# Designing a minibinder for an SH3b domain-containing protein

Target, an SH3b domain-containing protein: MGVDEQTVDQAAKAAPAPEEATATTAAEPASATRYPIAPGYRVNVRTGPGTSYRIVRTLPLGSRVPVYCQKPGERVTGPYGTSNLWCNIANGQFISDTYVLTGSDGYIAPRCD

Starting binder, 63 residues: QSPREKLQFNLDYVQNNPVSKSQLERATRDVQDVKEETDSEHIKGMAATLLAYFEEYKEEHLS

This is the structural model for those sequences.
């Protein structure tokens, strides 16, 4: 008798810290709202909308990301629920919507082409 | 402020400051109020995640 395994896409859950987590301060933020990643999670960034895609980097704790477009992909369970929606946060870079504090269970950005 | 903005404000406050016990209790109450008042299951889930984080914060830093 097995229970369905939840698909989770994080590198590690870390203990909370009171410190000012410095979100990446790049030279030129693109503009647009940056959304915080769920606290205490280091989230894998993938080349496509699923956990079978290669990981290109892991977001640091306390990261805030833009969401340029969103598209369906693999269903993932994260701190904000279960969803098949993935967020494009840079060229060729995707994270599951379930880690992003967007305030919505739907699209808050255009659908990716 | 929208519910998402209230959640983000309280998360930012706790993450960017060494908050006291009473300040954390205030942030917790504010997030709990959003969770109870919203009709959005997604907002409720986000609020619950923040509440769990605040409880861990309290155990690690304030007790």

The site consists mostly of target loops. Binder helix 1 lies against target Y35, P36, P39, R64 and the L101–G103 stretch. Binder helix 3 runs from target Y80 and L101–D105, past P39, to K13, P16 and P18.

Every structure and binding effect described here is computed, and none has been measured. Each variant carries one or more swaps and is compared with the parent, the best design up to that point.

## 1. Q8I

Problem: What does Q8I do in binder helix 1?

Solution: The variant ranks worse, and the parent stays. Binder Q8 rests against target P36, but with isoleucine no reliable pose emerges. A branched, nonpolar side chain may fit this spot less well than flexible glutamine.

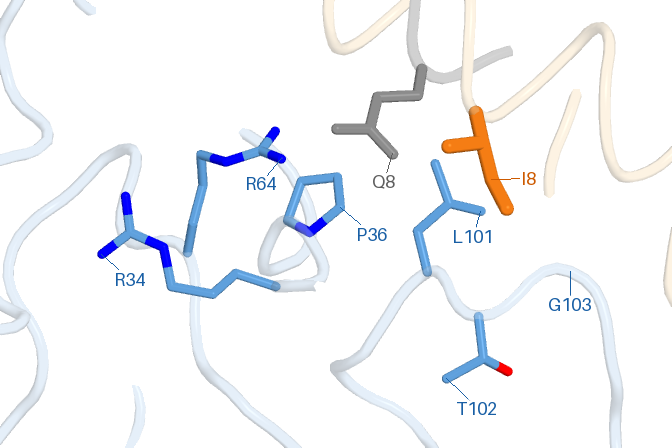
Q8I near target P36 and L101, with the old side chain gray, the new one orange and target residues blue. Only one of the repeated predictions is pictured each time, with dashes for its possible hydrogen bonds; the text follows the consensus of the predictions, so the two can differ.

## 2. Y53W

Problem: How does Y53W, in binder helix 3, compare?

Solution: It ranks better and becomes the parent. The tyrosine touches target P16 and P39, while the tryptophan touches only P39. Proline rings stack well on aromatic faces, so the broader indole may cover P39 better.

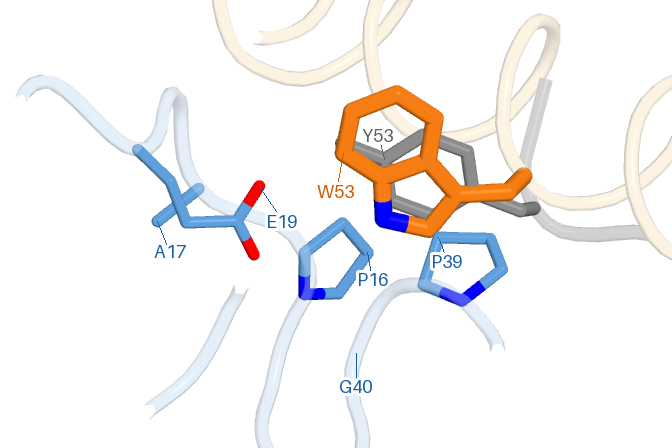
Y53W with target P16 and P39.

## 3. Q15S/T49M

Problem: What follows from Q15S in binder helix 1 with T49M in helix 3?

Solution: Predicted binding is far weaker, and both swaps are dropped. In the parent, binder Q15 hydrogen-bonds to target E19, while binder T49 bonds to the backbone of target P79 and leans on Y80. Serine has less reach and methionine lacks a hydroxyl, but with no dependable pose, neither can be singled out.

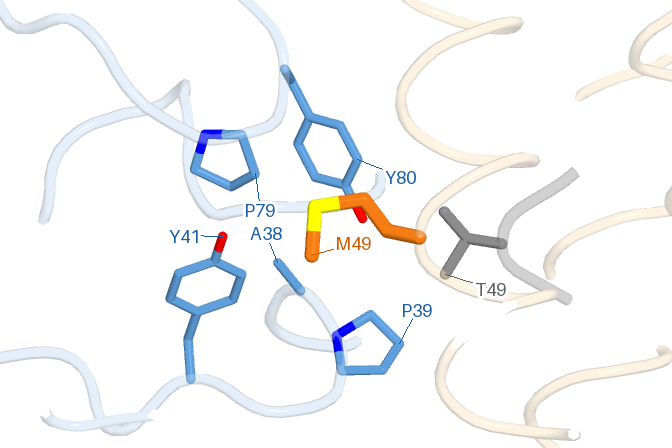
T49M near target P79 and Y80.

## 4. L7N/Y57K/H61M

Problem: How does the binder fare with L7N in helix 1 and Y57K/H61M late in helix 3?

Solution: It ranks far worse, so the parent stands. Binder L7, Y57 and H61 sit against target L101, P18 and A17, respectively. The variant cannot be placed with confidence. Disrupted nonpolar packing is a plausible cause, though the swaps cannot be separated.

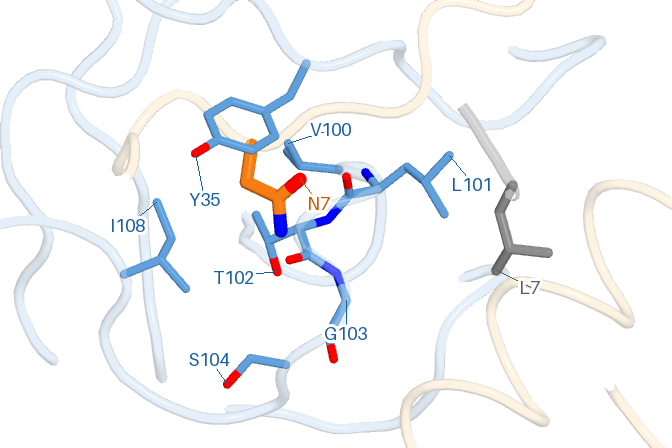
L7N, overlaid on the earlier design's pose, near target Y35 and L101.

## 5. E41G/H42R

Problem: What is the effect of E41G/H42R early in binder helix 3?

Solution: Computed binding goes up sharply, and the pair is kept. Binder H42 lies along target G103–D105 and bonds to the S104 backbone. Arginine instead bonds to the backbone of target Y80 and T82, touches Y80, S104 and D105, and forms a salt bridge with D97. Its length and charge seem suited to this acidic patch. Binder position 41 has no lasting contact either way, but an indirect effect of glycine remains possible.

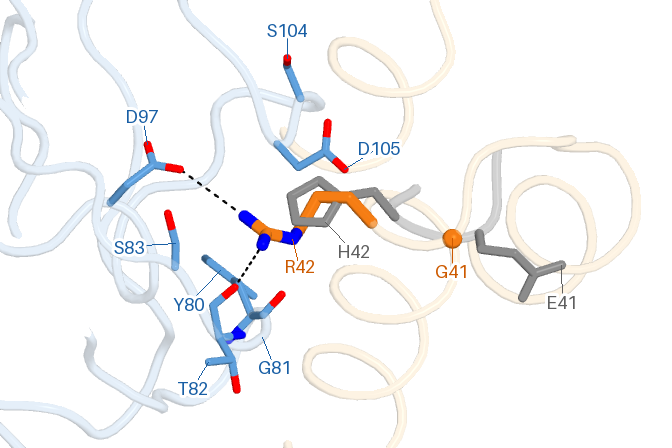
H42R and E41G near target Y80, T82, D97 and D105.

## 6. L7Q

Problem: What happens with L7Q in binder helix 1?

Solution: The swap is predicted to destabilize the complex severely and is discarded. Binder L7 meets target L101, leucine against leucine, and glutamine yields no trustworthy pose. Together with the variant containing L7N, this suggests that a polar amide cannot replace the hydrophobic contact.

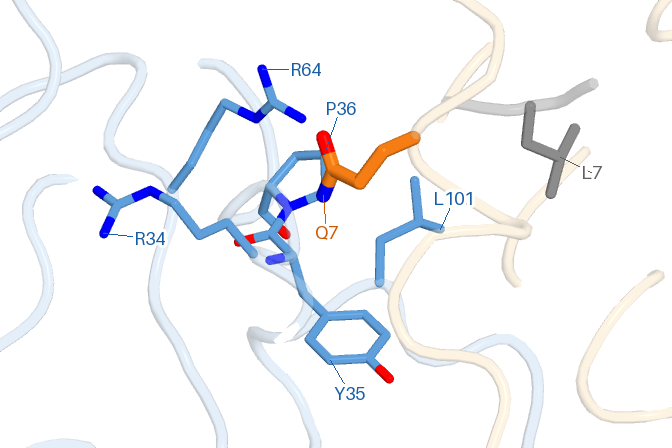
L7Q, overlaid on the earlier design's pose, near target Y35 and L101.

## 7. L11V

Problem: Where does L11V, in binder helix 1, rank?

Solution: It ranks far worse, and leucine stays. Binder L11 spans target P36 and P39, whereas valine touches P36 and L101 but misses P39. Hydrophobicity alone seems insufficient: valine is shorter and also less favorable in a helix.

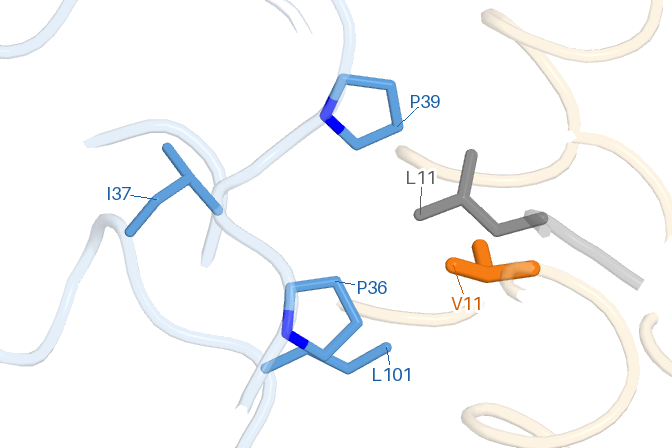
L11V with target P36, P39 and L101.

## 8. M46E

Problem: How does M46E in binder helix 3 affect the complex?

Solution: It is predicted to stabilize the complex and is carried forward. Methionine lies against target Y80, L101 and G103. Glutamate keeps the packing with Y80 and L101 and adds hydrogen bonds to the T102 and G103 backbone, probably through exposed NH groups. Binder R42 also shifts its backbone bonds from target Y80 and T82 to D97, V100 and S104, which may contribute.

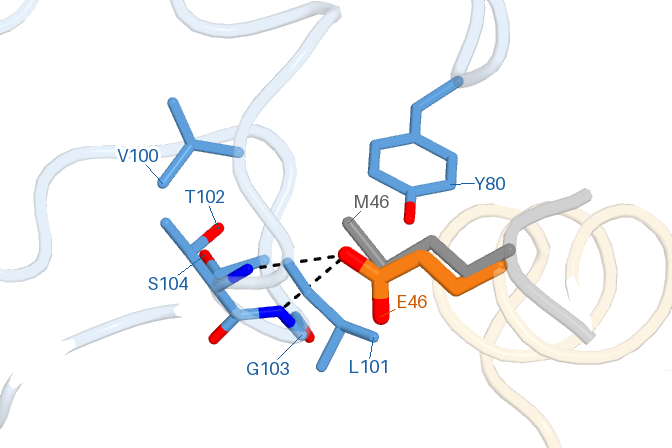
M46E with target Y80 and L101–G103.

## 9. D12E/R42H

Problem: What comes of D12E in binder helix 1 with R42H in helix 3?

Solution: Computed binding drops steeply, and the parent is retained. Binder D12 pairs with target R64, while binder R42 forms salt bridges with target D97 and D105 amid a network of hydrogen bonds. The variant has no convincing pose. Shorter, mostly neutral histidine is the likelier cause, since D12E preserves charge, but neither swap is tested alone here.

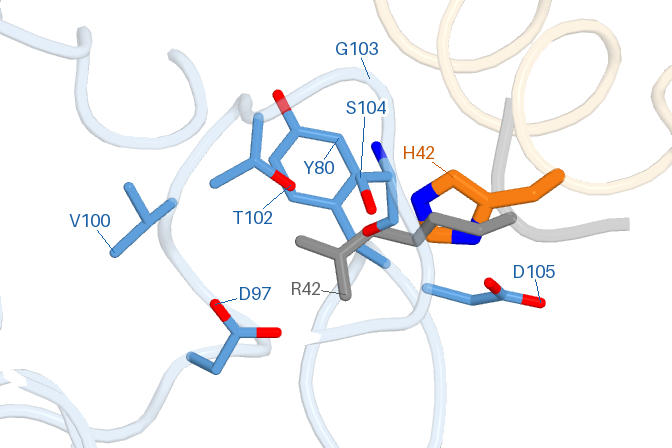
R42H near target Y80, D97 and D105.

## 10. E46Y

Problem: What does E46Y do in binder helix 3?

Solution: This variant ranks far worse and is set aside. Binder E46 fits against target Y80 and L101 while bonding to the T102 and G103 backbone. Tyrosine gives no reliable pose, perhaps because its rigid ring is too bulky and cannot reproduce those bonds.

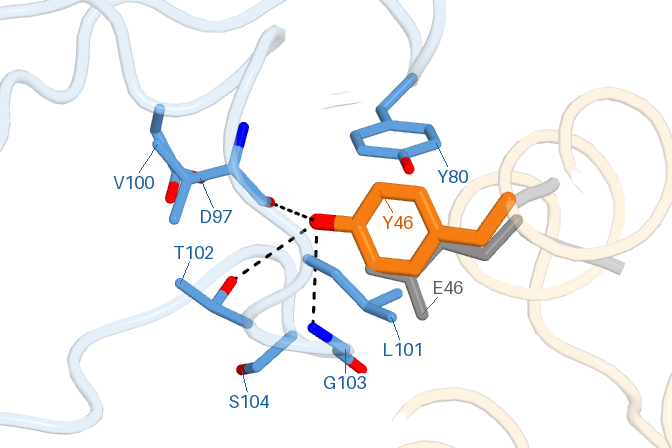
E46Y near target Y80 and L101–G103.

## 11. E46L

Problem: And E46L, at the same binder position?

Solution: Predicted binding is much weaker, so glutamate remains. Leucine cannot make glutamate's bonds to target T102 and G103, and its placement is uncertain. Nonpolar methionine did give a pose in earlier parents, so shape probably matters too: an unbranched chain may fit best beside target Y80 and L101.

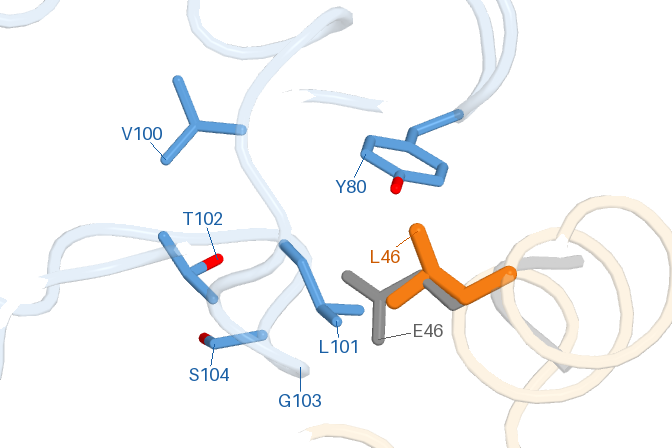
E46L near target Y80 and L101–G103.

## 12. R4T/G45R/E56R

Problem: How does R4T in binder helix 1 fare alongside G45R/E56R in helix 3?

Solution: The combination ranks better and becomes the parent. Binder G45 only grazes target Y80, but arginine lies against it, bonds to its backbone and forms a salt bridge with D105. Binder R4 covers target Y35 and L101–G103, while threonine touches only G103. Binder E56 has no persistent contact; arginine reaches target P16 but comes near the like-charged K13. Binder Q8 also moves its hydrogen bond from the backbone of target R34 to that of L101. G45R looks the most helpful chemically, but the gain belongs to the set.

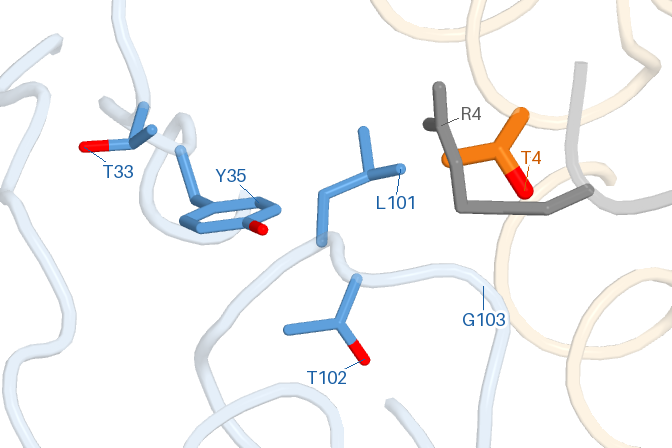
R4T with target Y35 and L101–G103.

## 13. Q8V/R42N/I43Q

Problem: What results from Q8V in binder helix 1 with R42N/I43Q in helix 3?

Solution: Computed binding goes down, and none of the swaps is kept. Valine still touches target P36 and L101 but lacks glutamine's bond to the L101 backbone. Asparagine touches target S104 and D105 without arginine's salt bridges or backbone bonds. Binder Q43 keeps isoleucine's contact with target G103 and adds a backbone bond, which apparently does not offset the losses.

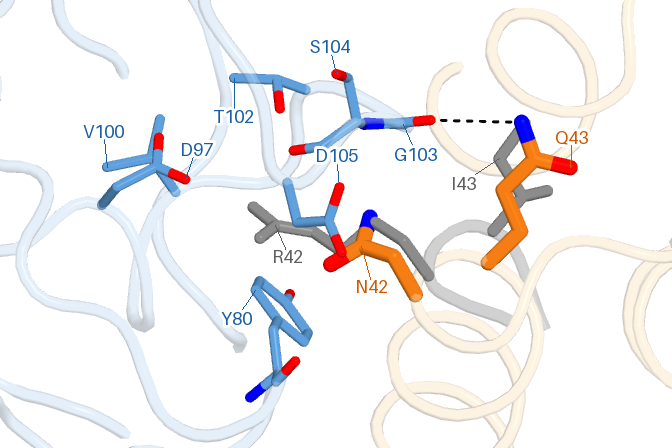
R42N and I43Q near target D97 and G103–D105.

## 14. R42Q

Problem: How does R42Q alone, in binder helix 3, compare?

Solution: It ranks worse, and arginine stays. Glutamine bonds to the backbone of target Y80 and touches S104 and D105, but the salt bridges to D97 and D105 and arginine's backbone bonds disappear. Binder E46 also loses its bond to target T102, while gaining packing against G103. This single swap shows that R42 matters, probably for both its charge and its reach.

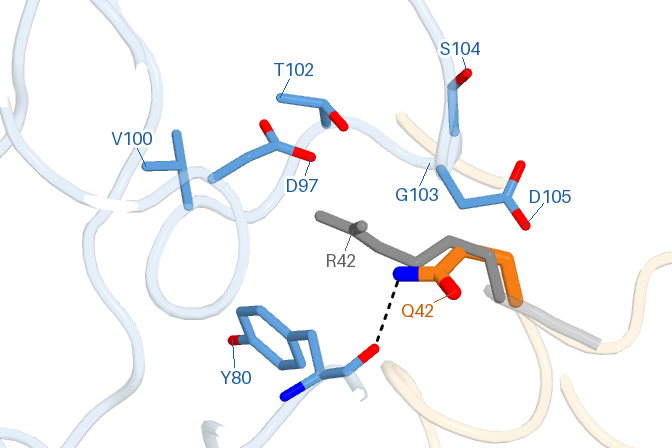
R42Q with target Y80, D97 and D105.

## 15. D12W

Problem: What is the effect of D12W in binder helix 1?

Solution: Predicted binding is about the same, so the parent continues. Aspartate's salt bridge with target R64 gives way to glancing contacts with E28 and R64, and binder L50 loses touch with target P39. The salt bridge may be worth little, as is common for pairs exposed to water.

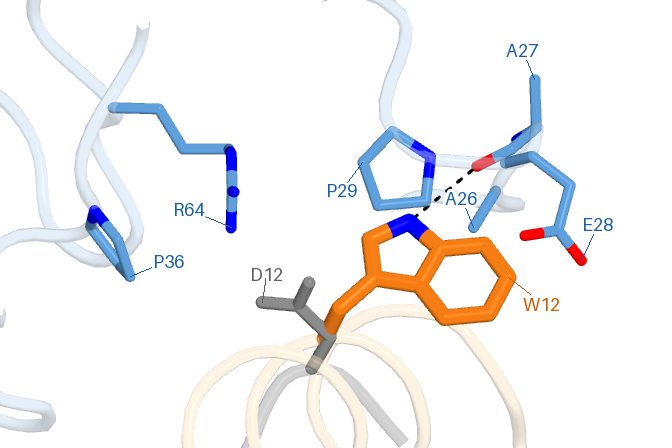
D12W near target E28 and R64.

## 16. Q8E/R56L

Problem: What happens with Q8E in binder helix 1 and R56L in helix 3?

Solution: The ranking hardly moves, and the parent is kept. Glutamate retains glutamine's contact with target P36 but loses both the packing and the hydrogen bond with L101. Leucine gives up arginine's contact with target P16 and removes the like charge near K13, while binder T49 gains contact with target P79. These effects may cancel, or each may be small.

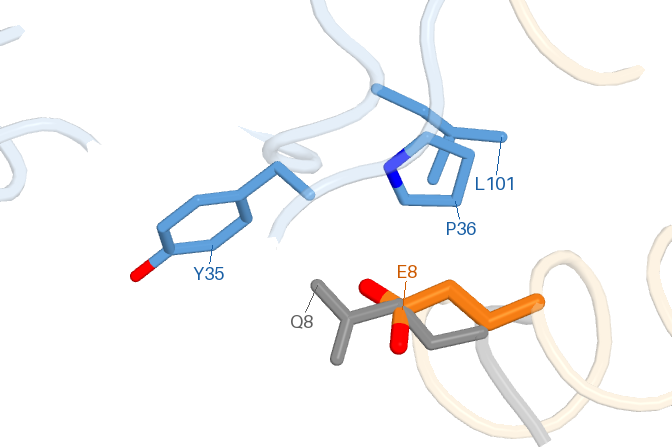
Q8E with target P36 and L101.

## 17. D12Y

Problem: Where does D12Y, in binder helix 1, rank?

Solution: It ranks about level with the parent and is not adopted. Tyrosine rests against target R64 in place of aspartate's salt bridge. As with tryptophan, the result suggests that this position does not need a negative charge.

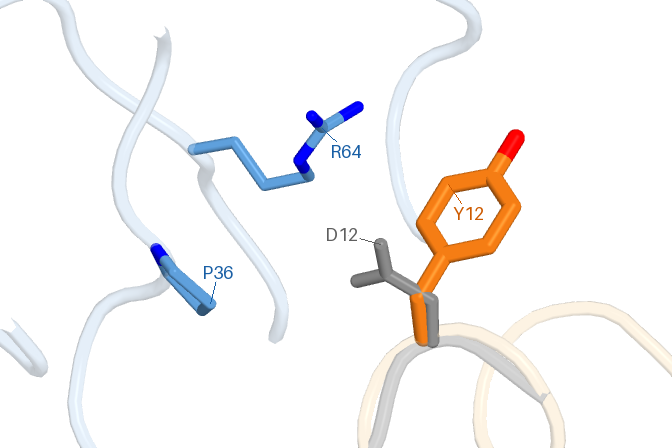
D12Y with target P36 and R64.

## The best design

The best design is variant 12, which carries R4T/E41G/H42R/G45R/M46E/Y53W/E56R. It ranks far better than the start, and its interface is predicted with confidence.

Final sequence: QSPTEKLQFNLDYVQNNPVSKSQLERATRDVQDVKEETDSGRIKREAATLLAWFERYKEEHLS

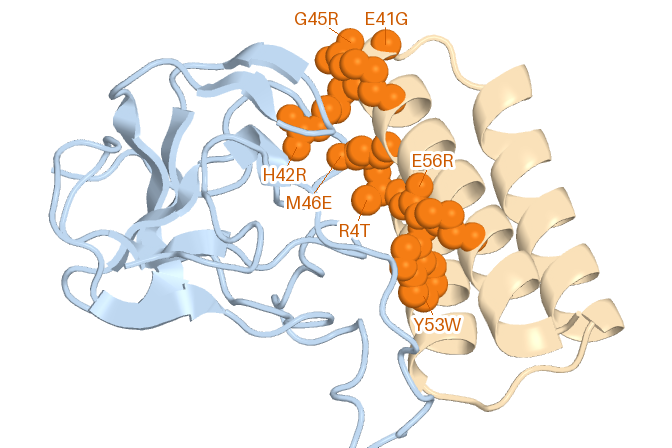
The final complex, with the target pale blue, the binder pale orange and side chains that differ from the start as orange spheres.

## What this target wants

The predictions favor a polar anchor on binder helix 3. Arginine at position 42 reaches target D97, D105 and the nearby backbone. Glutamate at 46 fits against target Y80 and L101 and bonds to the T102–G103 backbone. Arginine at 45 adds contacts with target Y80 and D105, though it is never tested alone.

They also favor nonpolar cover for the target's leucine and prolines: binder L7 against L101, binder L11 across P36 and P39, and binder W53 over P39. Binder position 12 is more forgiving, accepting aspartate, tryptophan or tyrosine, and position 8 appears to accept glutamine or, in the pairing tried, glutamate.

The predictions argue against polar amides at binder position 7, isoleucine at 8, valine at 11, shorter neutral side chains at 42, and leucine or tyrosine at 46. Binder Q15, T49, Y57 and H61 change only within combinations that rank far worse, so their individual importance remains unresolved.